Designing a minibinder against YybR

The site on YybR, a putative bacterial HTH-type transcriptional regulator, posed a problem of mixed chemistry. Its helices were rich in positively charged arginines, while the neighbouring strands and loop presented valines, prolines and an isoleucine among polar groups. An 88-residue helical binder had to accommodate both kinds of surface. All structures and binding effects reported here were predicted by computation, and none was measured.

Target sequence: MAKTPTGKSTLPKTDARPPAVRKKEGRSESAKEVSCPVESTLEAIGGRWKVLIIYHLLEATHRFGELTRLLQGVSARTLTRQLRELEESGIIDRHVHQVIPPKVEYSLTDLGRALEPVLQAMHAWGEQVDSRRK

Starting binder sequence: MFEERIEEFFEKLRKAMLKAIKEGESKELVKQIVFLAYAAFMEQLLEDFKEEYDLEDEEALEELKRLFKYAKKRYKELKKEIERRYSQ

In silico complex, binder last:
Amino acid sequence: MAKTPTGKSTLPKTDARPPAVRKKEGRSESAKEVSCPVESTLEAIGGRWKVLIIYHLLEATHRFGELTRLLQGVSARTLTRQLRELEESGIIDRHVHQVIPPKVEYSLTDLGRALEPVLQAMHAWGEQVDSRRK
Amino acid sequence: MFEERIEEFFEKLRKAMLKAIKEGESKELVKQIVFLAYAAFMEQLLEDFKEEYDLEDEEALEELKRLFKYAKKRYKELKKEIERRYSQ
Repeated sequence: MAKTPTGKSTLPKTDARPPAVRKKEGRSESAKEVSCPVESTLEAIGGRWKVLIIYHLLEATHRFGELTRLLQGVSARTLTRQLRELEESGIIDRHVHQVIPPKVEYSLTDLGRALEPVLQAMHAWGEQVDSRRK
Repeated sequence: MFEERIEEFFEKLRKAMLKAIKEGESKELVKQIVFLAYAAFMEQLLEDFKEEYDLEDEEALEELKRLFKYAKKRYKELKKEIERRYSQ
């Protein structure tokens, strides 16, 4: 039923509820275009690499070299860009240790750690997909 | 031969750097790419060196210092090249 009622129920009698729902449509009219918080999330963590970076950082602080090994197929150029964007978004912190050789570590900020439930939901959904392949 | 590994690394890093510049990456991003790659490489080099040599051996420690000085010189050369390429 979930997905349907539109059709049917739709219907008719209706008006009261649908109008209430229309407040959500007003959101798309709100200033400028930034309207749905899901879009803000997508802009901040969209793409394959950012989610995977956050996923690994939820478990531990990592050095740049470790991330290149955990994220198979990522180039140093791509990883550098992804980390810079996450840092600019306030999701991760970058720590350069002044030692020899230099050591660069990344960890989640409080804002970044707040994404944990989102990543856990994504992970759980992915497990369902994998189990269907047997 | 650790020195040869350093040379091979910087040759590959320079090629990657030049490609990123040619493809329009900003100066700031290119500098970060080079620095992060260098830092990660030097961490691995140190770990590998310590697996083959005992750093309490004075000759081994001096060789490590020489290798690090050489690598830092090559890194500084790449940083200077970045500045030249973006200044024109």

In the starting design, the end of the binder's first helix and the following loop faced target Arg77 and Arg81. Its second helix ran across target Thr80 and Phe64 toward the Ile100 to Pro102 loop, which its third helix also reached. A script chose the edits, and each mutant was made from the running best and compared with it.

The first mutant, E23L, sharply decreased predicted affinity. Binder Glu23, in the first helix, had lain against target Arg77 and formed a salt bridge with it. Leucine has no charge to offer an arginine, which probably mattered, although the mutant gave no reliable pose to inspect.

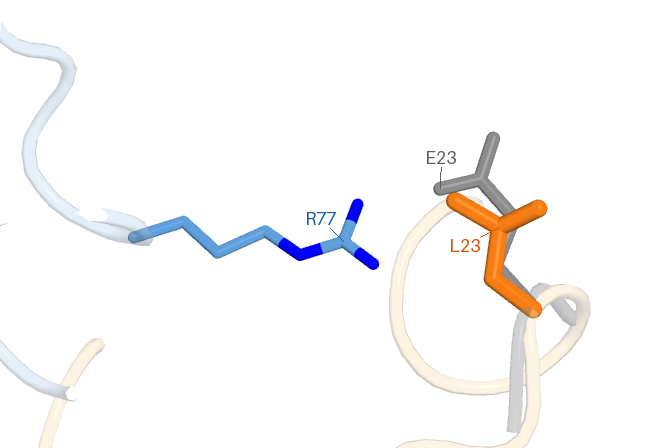
E23L overlaid on the earlier pose beside target Arg77, with the old side chain gray, the new one orange and the target blue. Only one of the repeated predictions is pictured each time, with dashes for its possible hydrogen bonds; a bond that most other predictions lack is treated as absent in the text.

With I33Q, predicted affinity decreased steeply. Binder Ile33, in the second helix, had rested on target Arg77 and Thr80. No dependable complex emerged, but a flexible, polar glutamine was plausibly a poor cover for the nonpolar parts of those side chains.

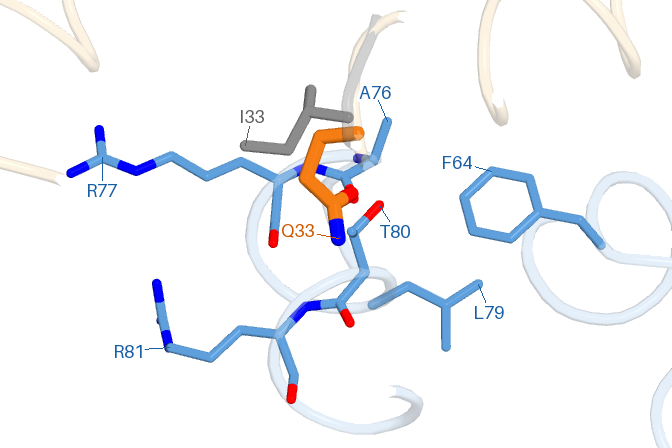
I33Q overlaid on the earlier pose near target Ala76, Arg77 and Thr80.

E23Q produced a large decrease in predicted affinity, and the binder's placement became uncertain. Glutamine keeps the size of glutamate and can still form hydrogen bonds, but it is neutral. Together with the leucine result, this suggested that target Arg77 needed the negative charge itself.

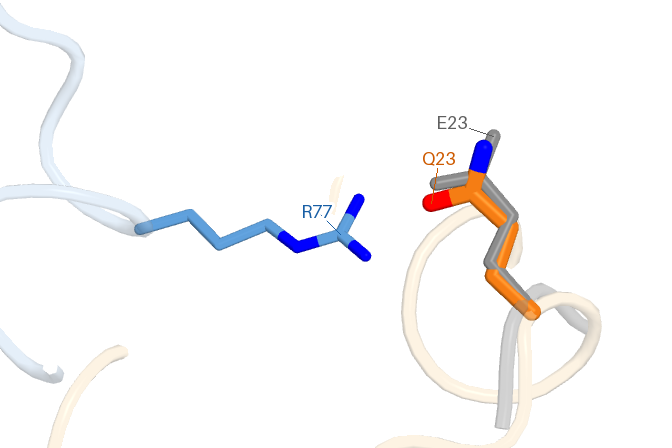
E23Q overlaid on the earlier pose beside target Arg77.

Predicted affinity increased with I33F, which became the running best. Binder Phe33 kept the isoleucine's contacts with target Arg77 and Thr80 and reached Ala76 as well. The broad, rigid ring probably covered this helix surface better. Binder Glu23 and Glu25 no longer nestled against Arg77, but their salt bridges remained.

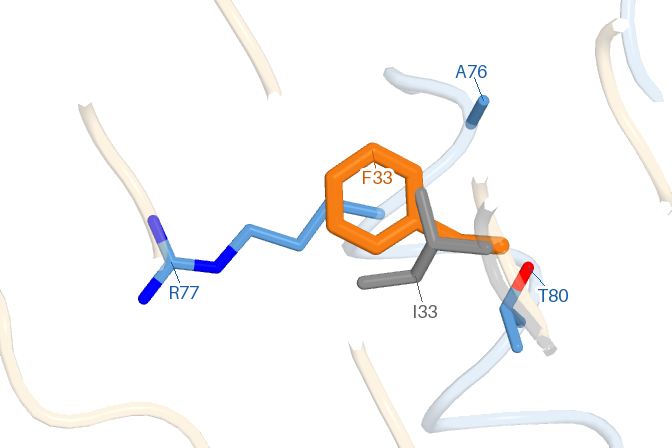
I33F with target Ala76, Arg77 and Thr80.

A mutant combining E23N and F35Y decreased predicted affinity greatly and had no trustworthy pose. Asparagine removed the charge that binder Glu23 had offered target Arg77. Tyrosine added a hydroxyl to binder Phe35, which had sat on target Pro102 and Val104. The earlier results at position 23 made the lost charge a sufficient explanation, so the tyrosine could not be judged.

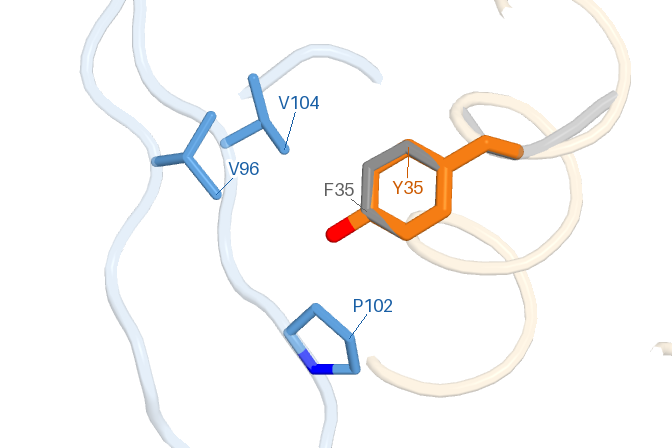
F35Y overlaid on the earlier pose near target Val96, Pro102 and Val104.

Q44P brought a steep decrease in predicted affinity, with no settled binding position. Binder Gln44 had only grazed target Arg69, so there was little direct contact to lose. Proline lacks the backbone NH needed for helical hydrogen bonding, and it probably distorted the second helix, which carried most of the interface.

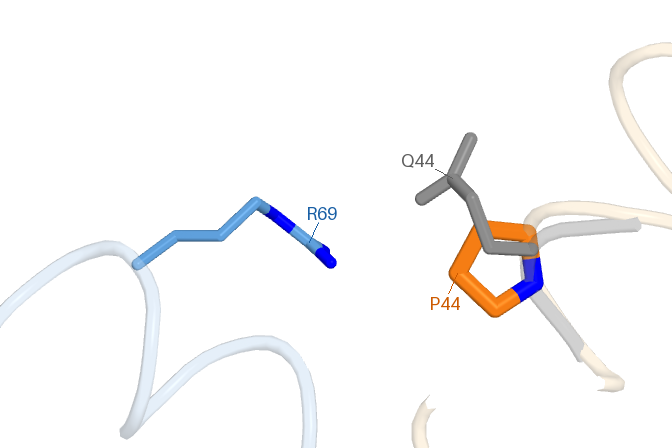
Q44P overlaid on the earlier pose near target Arg69.

When K19A and A37W were made together, predicted affinity decreased heavily. Binder position 19, in the first helix, just brushed target Arg77 before and after. In the second helix, Ala37 had skimmed target Phe64 and Ala76, whereas Trp37 pressed against Ala76. These contacts did not explain the loss. The bulky indole may have crowded the interface, but neither edit was tested alone.

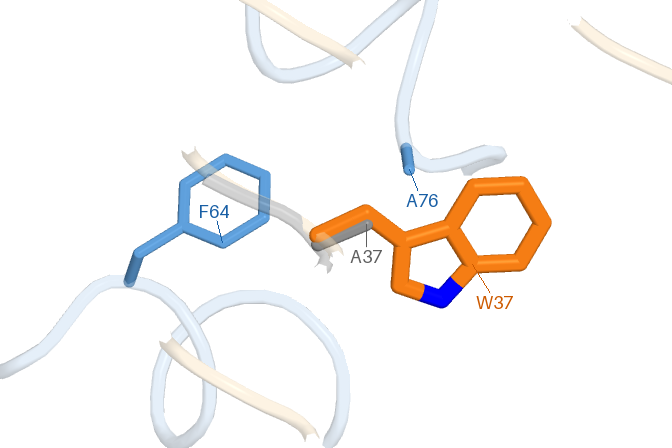
A37W with target Phe64 and Ala76.

The pair E25K and E47S decreased predicted affinity by a wide margin and left the complex poorly defined. Binder Glu25, in the loop after the first helix, had formed salt bridges with target Arg77 and Arg81, and lysine would be expected to repel both. Binder Glu47, in the second helix, had made no lasting target contact. Charge reversal was the obvious suspect, but the serine could also have contributed.

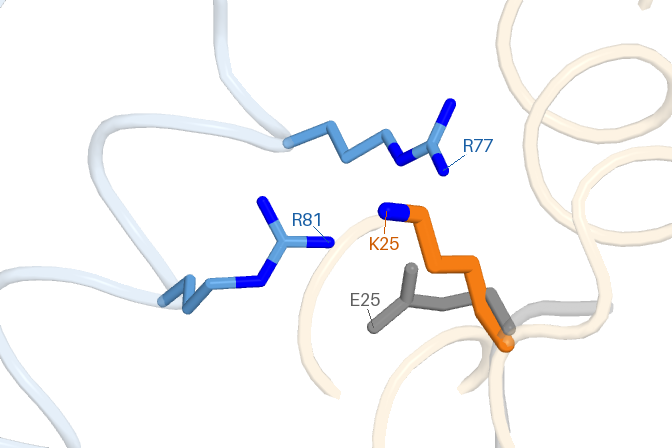
E25K overlaid on the earlier pose near target Arg77 and Arg81.

For M42F with E47S, the decrease in predicted affinity was large, and no credible pose was found. Binder Met42, in the second helix, had leaned on target Pro101. An aromatic ring often sits well on proline, and Glu47 had no persistent partner on the target, so the old contacts offered no clear explanation.

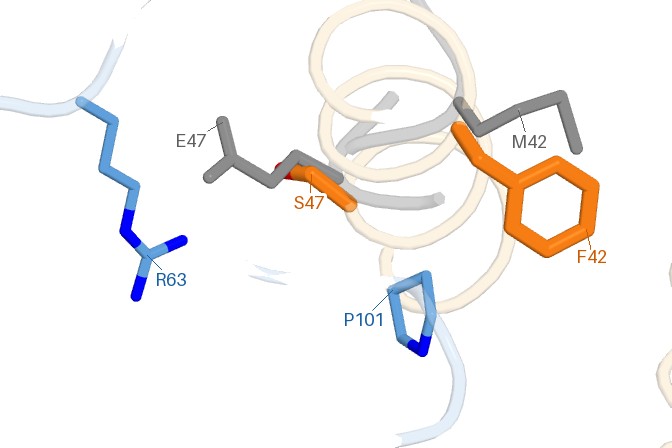
M42F and E47S with target Arg63 and Pro101.

F35R and F68L together caused a major decrease in predicted affinity, leaving the binding mode unresolved. Binder Phe35 had covered target Pro102 and Val104, while Phe68, in the third helix, had touched target Ile100 and Pro101. Arginine would put a charge on a nonpolar patch, and leucine would shorten the reach of position 68. This mutant could not separate those effects.

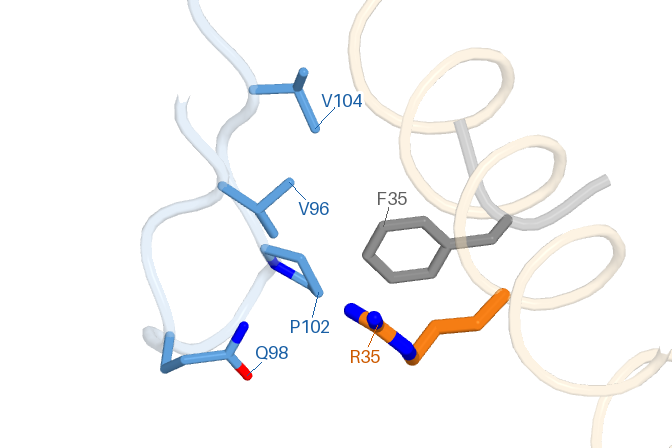
F35R with target Val96, Gln98, Pro102 and Val104.

Predicted affinity decreased sharply with F33M. Binder Phe33 had spanned target Ala76, Arg77 and Thr80, and the methionine mutant could not be placed reliably. Since isoleucine had supported a pose and methionine had not, hydrophobicity alone seemed insufficient. Glutamine and methionine are both flexible and slender, so this position appeared to favor a firmer shape.

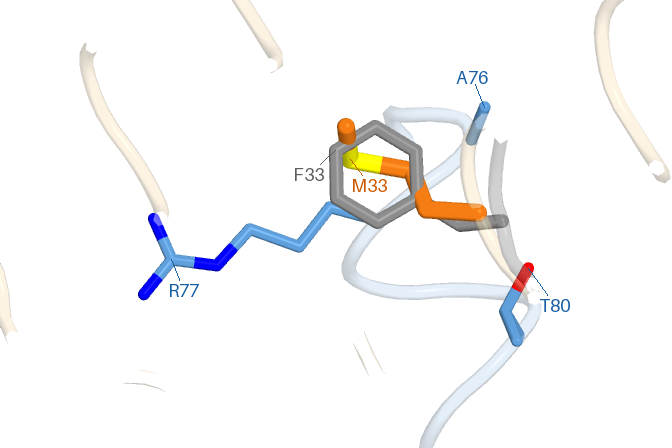
F33M overlaid on the earlier pose near target Ala76, Arg77 and Thr80.

E43N led to a large decrease in predicted affinity and an uncertain pose. Binder Glu43, in the second helix, had formed a salt bridge with target Arg63 and lain against Lys103. The shorter, neutral asparagine presumably gave up an electrostatic anchor at this end of the site.

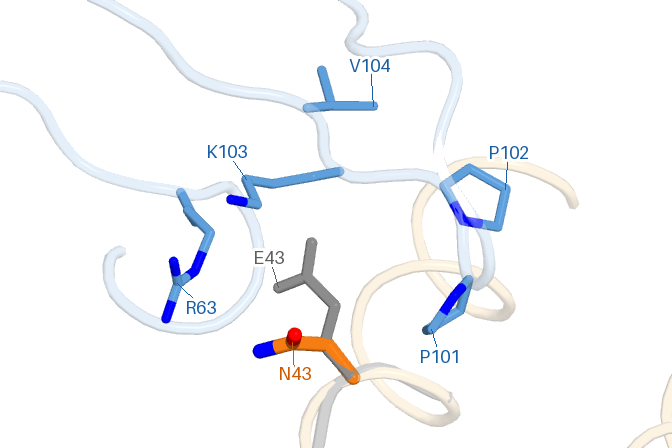
E43N overlaid on the earlier pose near target Arg63 and Lys103.

E25D increased predicted affinity and was carried forward with Phe33 in the running best. Binder Asp25 formed salt bridges with target Arg77 and Arg81, just as glutamate had, so the contacts did not account for the gain. Having one less methylene may have held the carboxylate more steadily or suited the loop better.

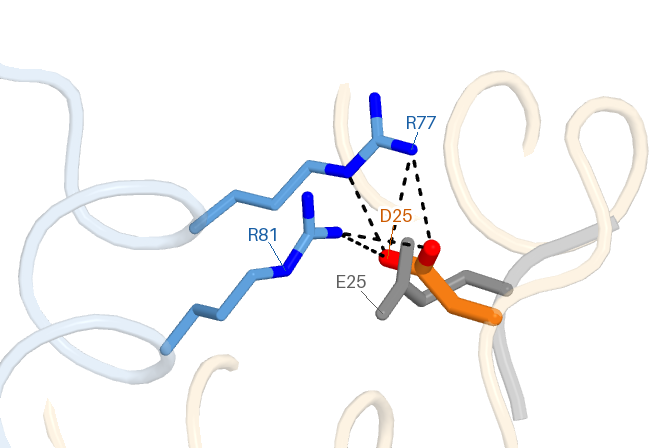
E25D with target Arg77 and Arg81.

After Q32I, predicted affinity decreased greatly, and the binder had no well-defined position. Binder Gln32, in the second helix, had rested against target Thr80. A branched, nonpolar isoleucine may have fitted badly in these polar surroundings, close to target Arg84 and Arg94.

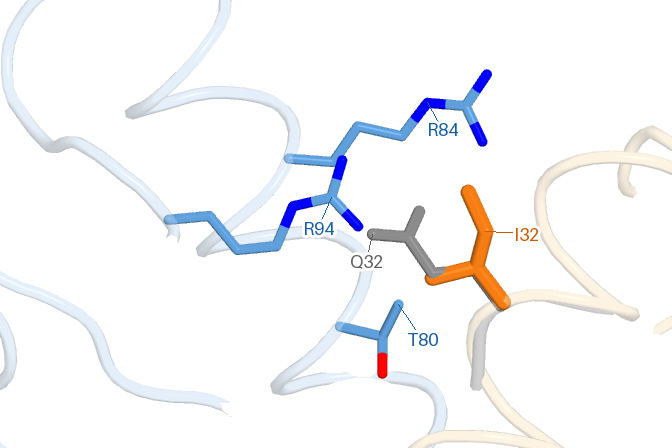
Q32I overlaid on the earlier pose near target Thr80, Arg84 and Arg94.

L55I left predicted affinity essentially unchanged, and the running best stood. Neither leucine nor isoleucine at this binder loop position kept in contact with the target, consistent with a conservative swap away from the interface.

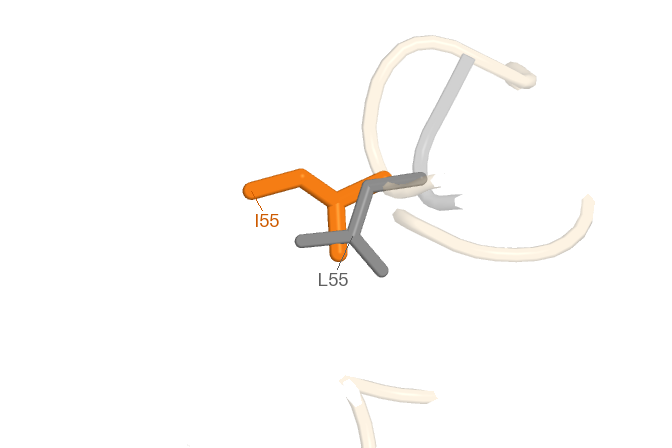
L55I, with no target residue close enough to be drawn.

M42F on its own made little difference to predicted affinity and was not kept. Binder Phe42 lay on target Pro101 as methionine had, while binder Phe68 lost its contact with that proline. This tolerance cast suspicion on E47S, or on the combination, in the earlier double mutant. The comparison was imperfect because the binder had since acquired Asp25.

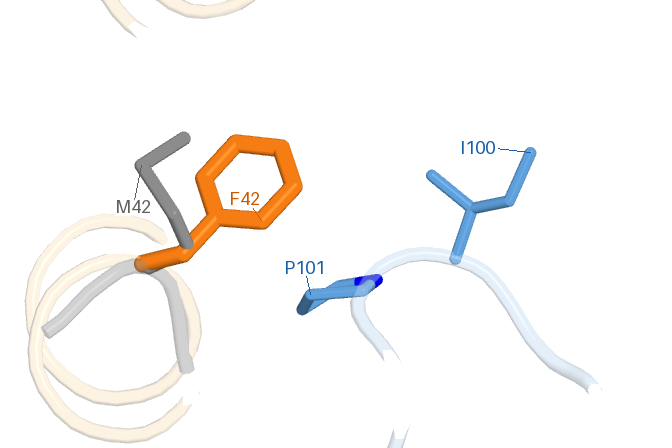
M42F with target Ile100 and Pro101.

Predicted affinity held about steady with F68L, which was also set aside. Binder Leu68 no longer maintained the phenylalanine's contacts with target Ile100 and Pro101, so those appeared dispensable. That made F35R the likelier cause of the earlier paired loss, though here too the background had changed.

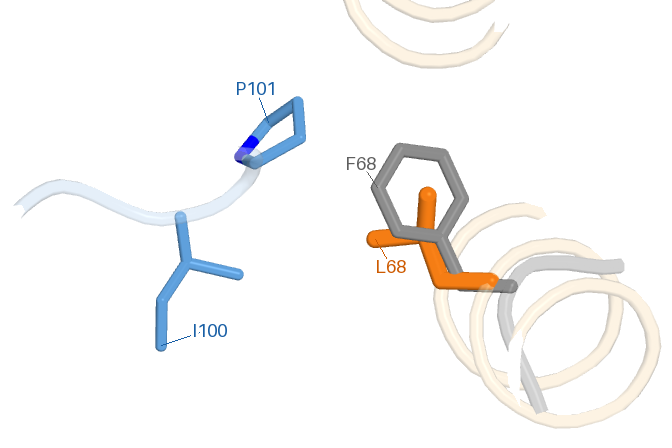
F68L with target Ile100 and Pro101.

L36N together with M42L increased predicted affinity, and this mutant became the running best. Binder Leu36, in the second helix, had packed against target Phe64, Thr80 and Val104. Asn36 kept the Phe64 contact and formed hydrogen bonds with target Thr80, Arg94 and Tyr106. Binder Leu42 stayed on target Pro101, while binder Gln32 gained contact with target Arg94 and Phe35 with target Val96. A small amide satisfying nearby polar groups was a plausible source of the gain, but neither edit was isolated.

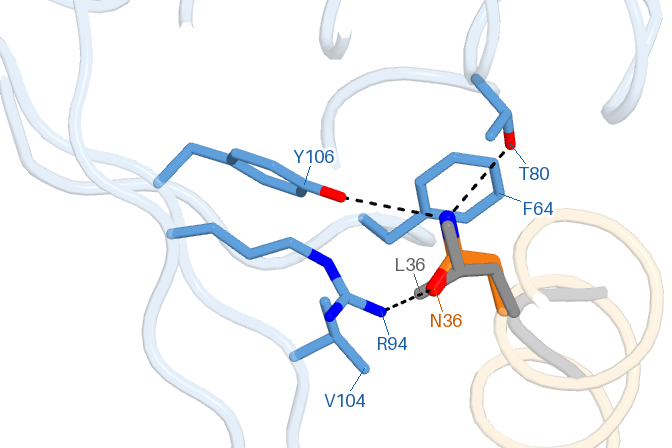
L36N with target Phe64, Thr80, Arg94, Val104 and Tyr106.

The best design overall carried E25D, I33F, L36N and M42L. Its predicted affinity showed a large increase over the starting design, and its interface was modelled with confidence.

Final binder sequence: MFEERIEEFFEKLRKAMLKAIKEGDSKELVKQFVFNAYAAFLEQLLEDFKEEYDLEDEEALEELKRLFKYAKKRYKELKKEIERRYSQ

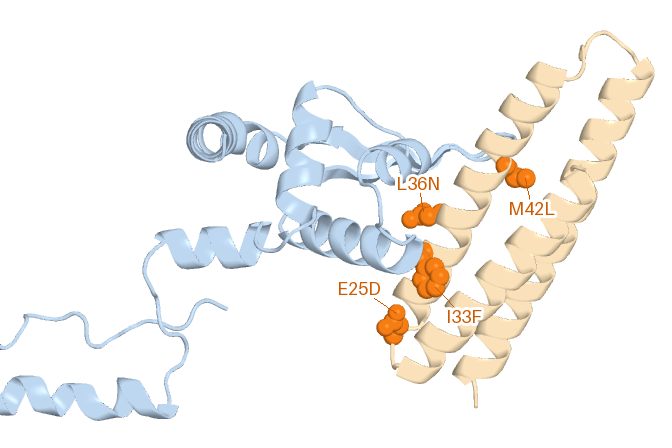
The final complex, with the target pale blue, the binder pale orange and the side chains that differ from the start as orange spheres.

For this target, the predictions favored acidic side chains opposite the arginines: binder Glu23 at target Arg77, Asp25 at Arg77 and Arg81, and Glu43 at Arg63. Between those anchors they favored a firm aromatic ring at binder position 33, over target Ala76, Arg77 and Thr80, and glutamine rather than isoleucine at 32. The best combination placed a hydrogen-bonding asparagine at binder position 36, facing target Thr80, Arg94 and Tyr106, together with leucine at 42. Binder Phe35 covered the nonpolar patch of target Val96, Pro102 and Val104, while positions 42 and 68 tolerated the hydrophobic swaps tried singly.

The predictions argued against neutralizing binder positions 23 or 43, putting glutamine or methionine at 33, and inserting proline into the second helix. Lysine at 25, arginine at 35, tryptophan at 37 and serine at 47 were also suspect, although each appeared only alongside another edit.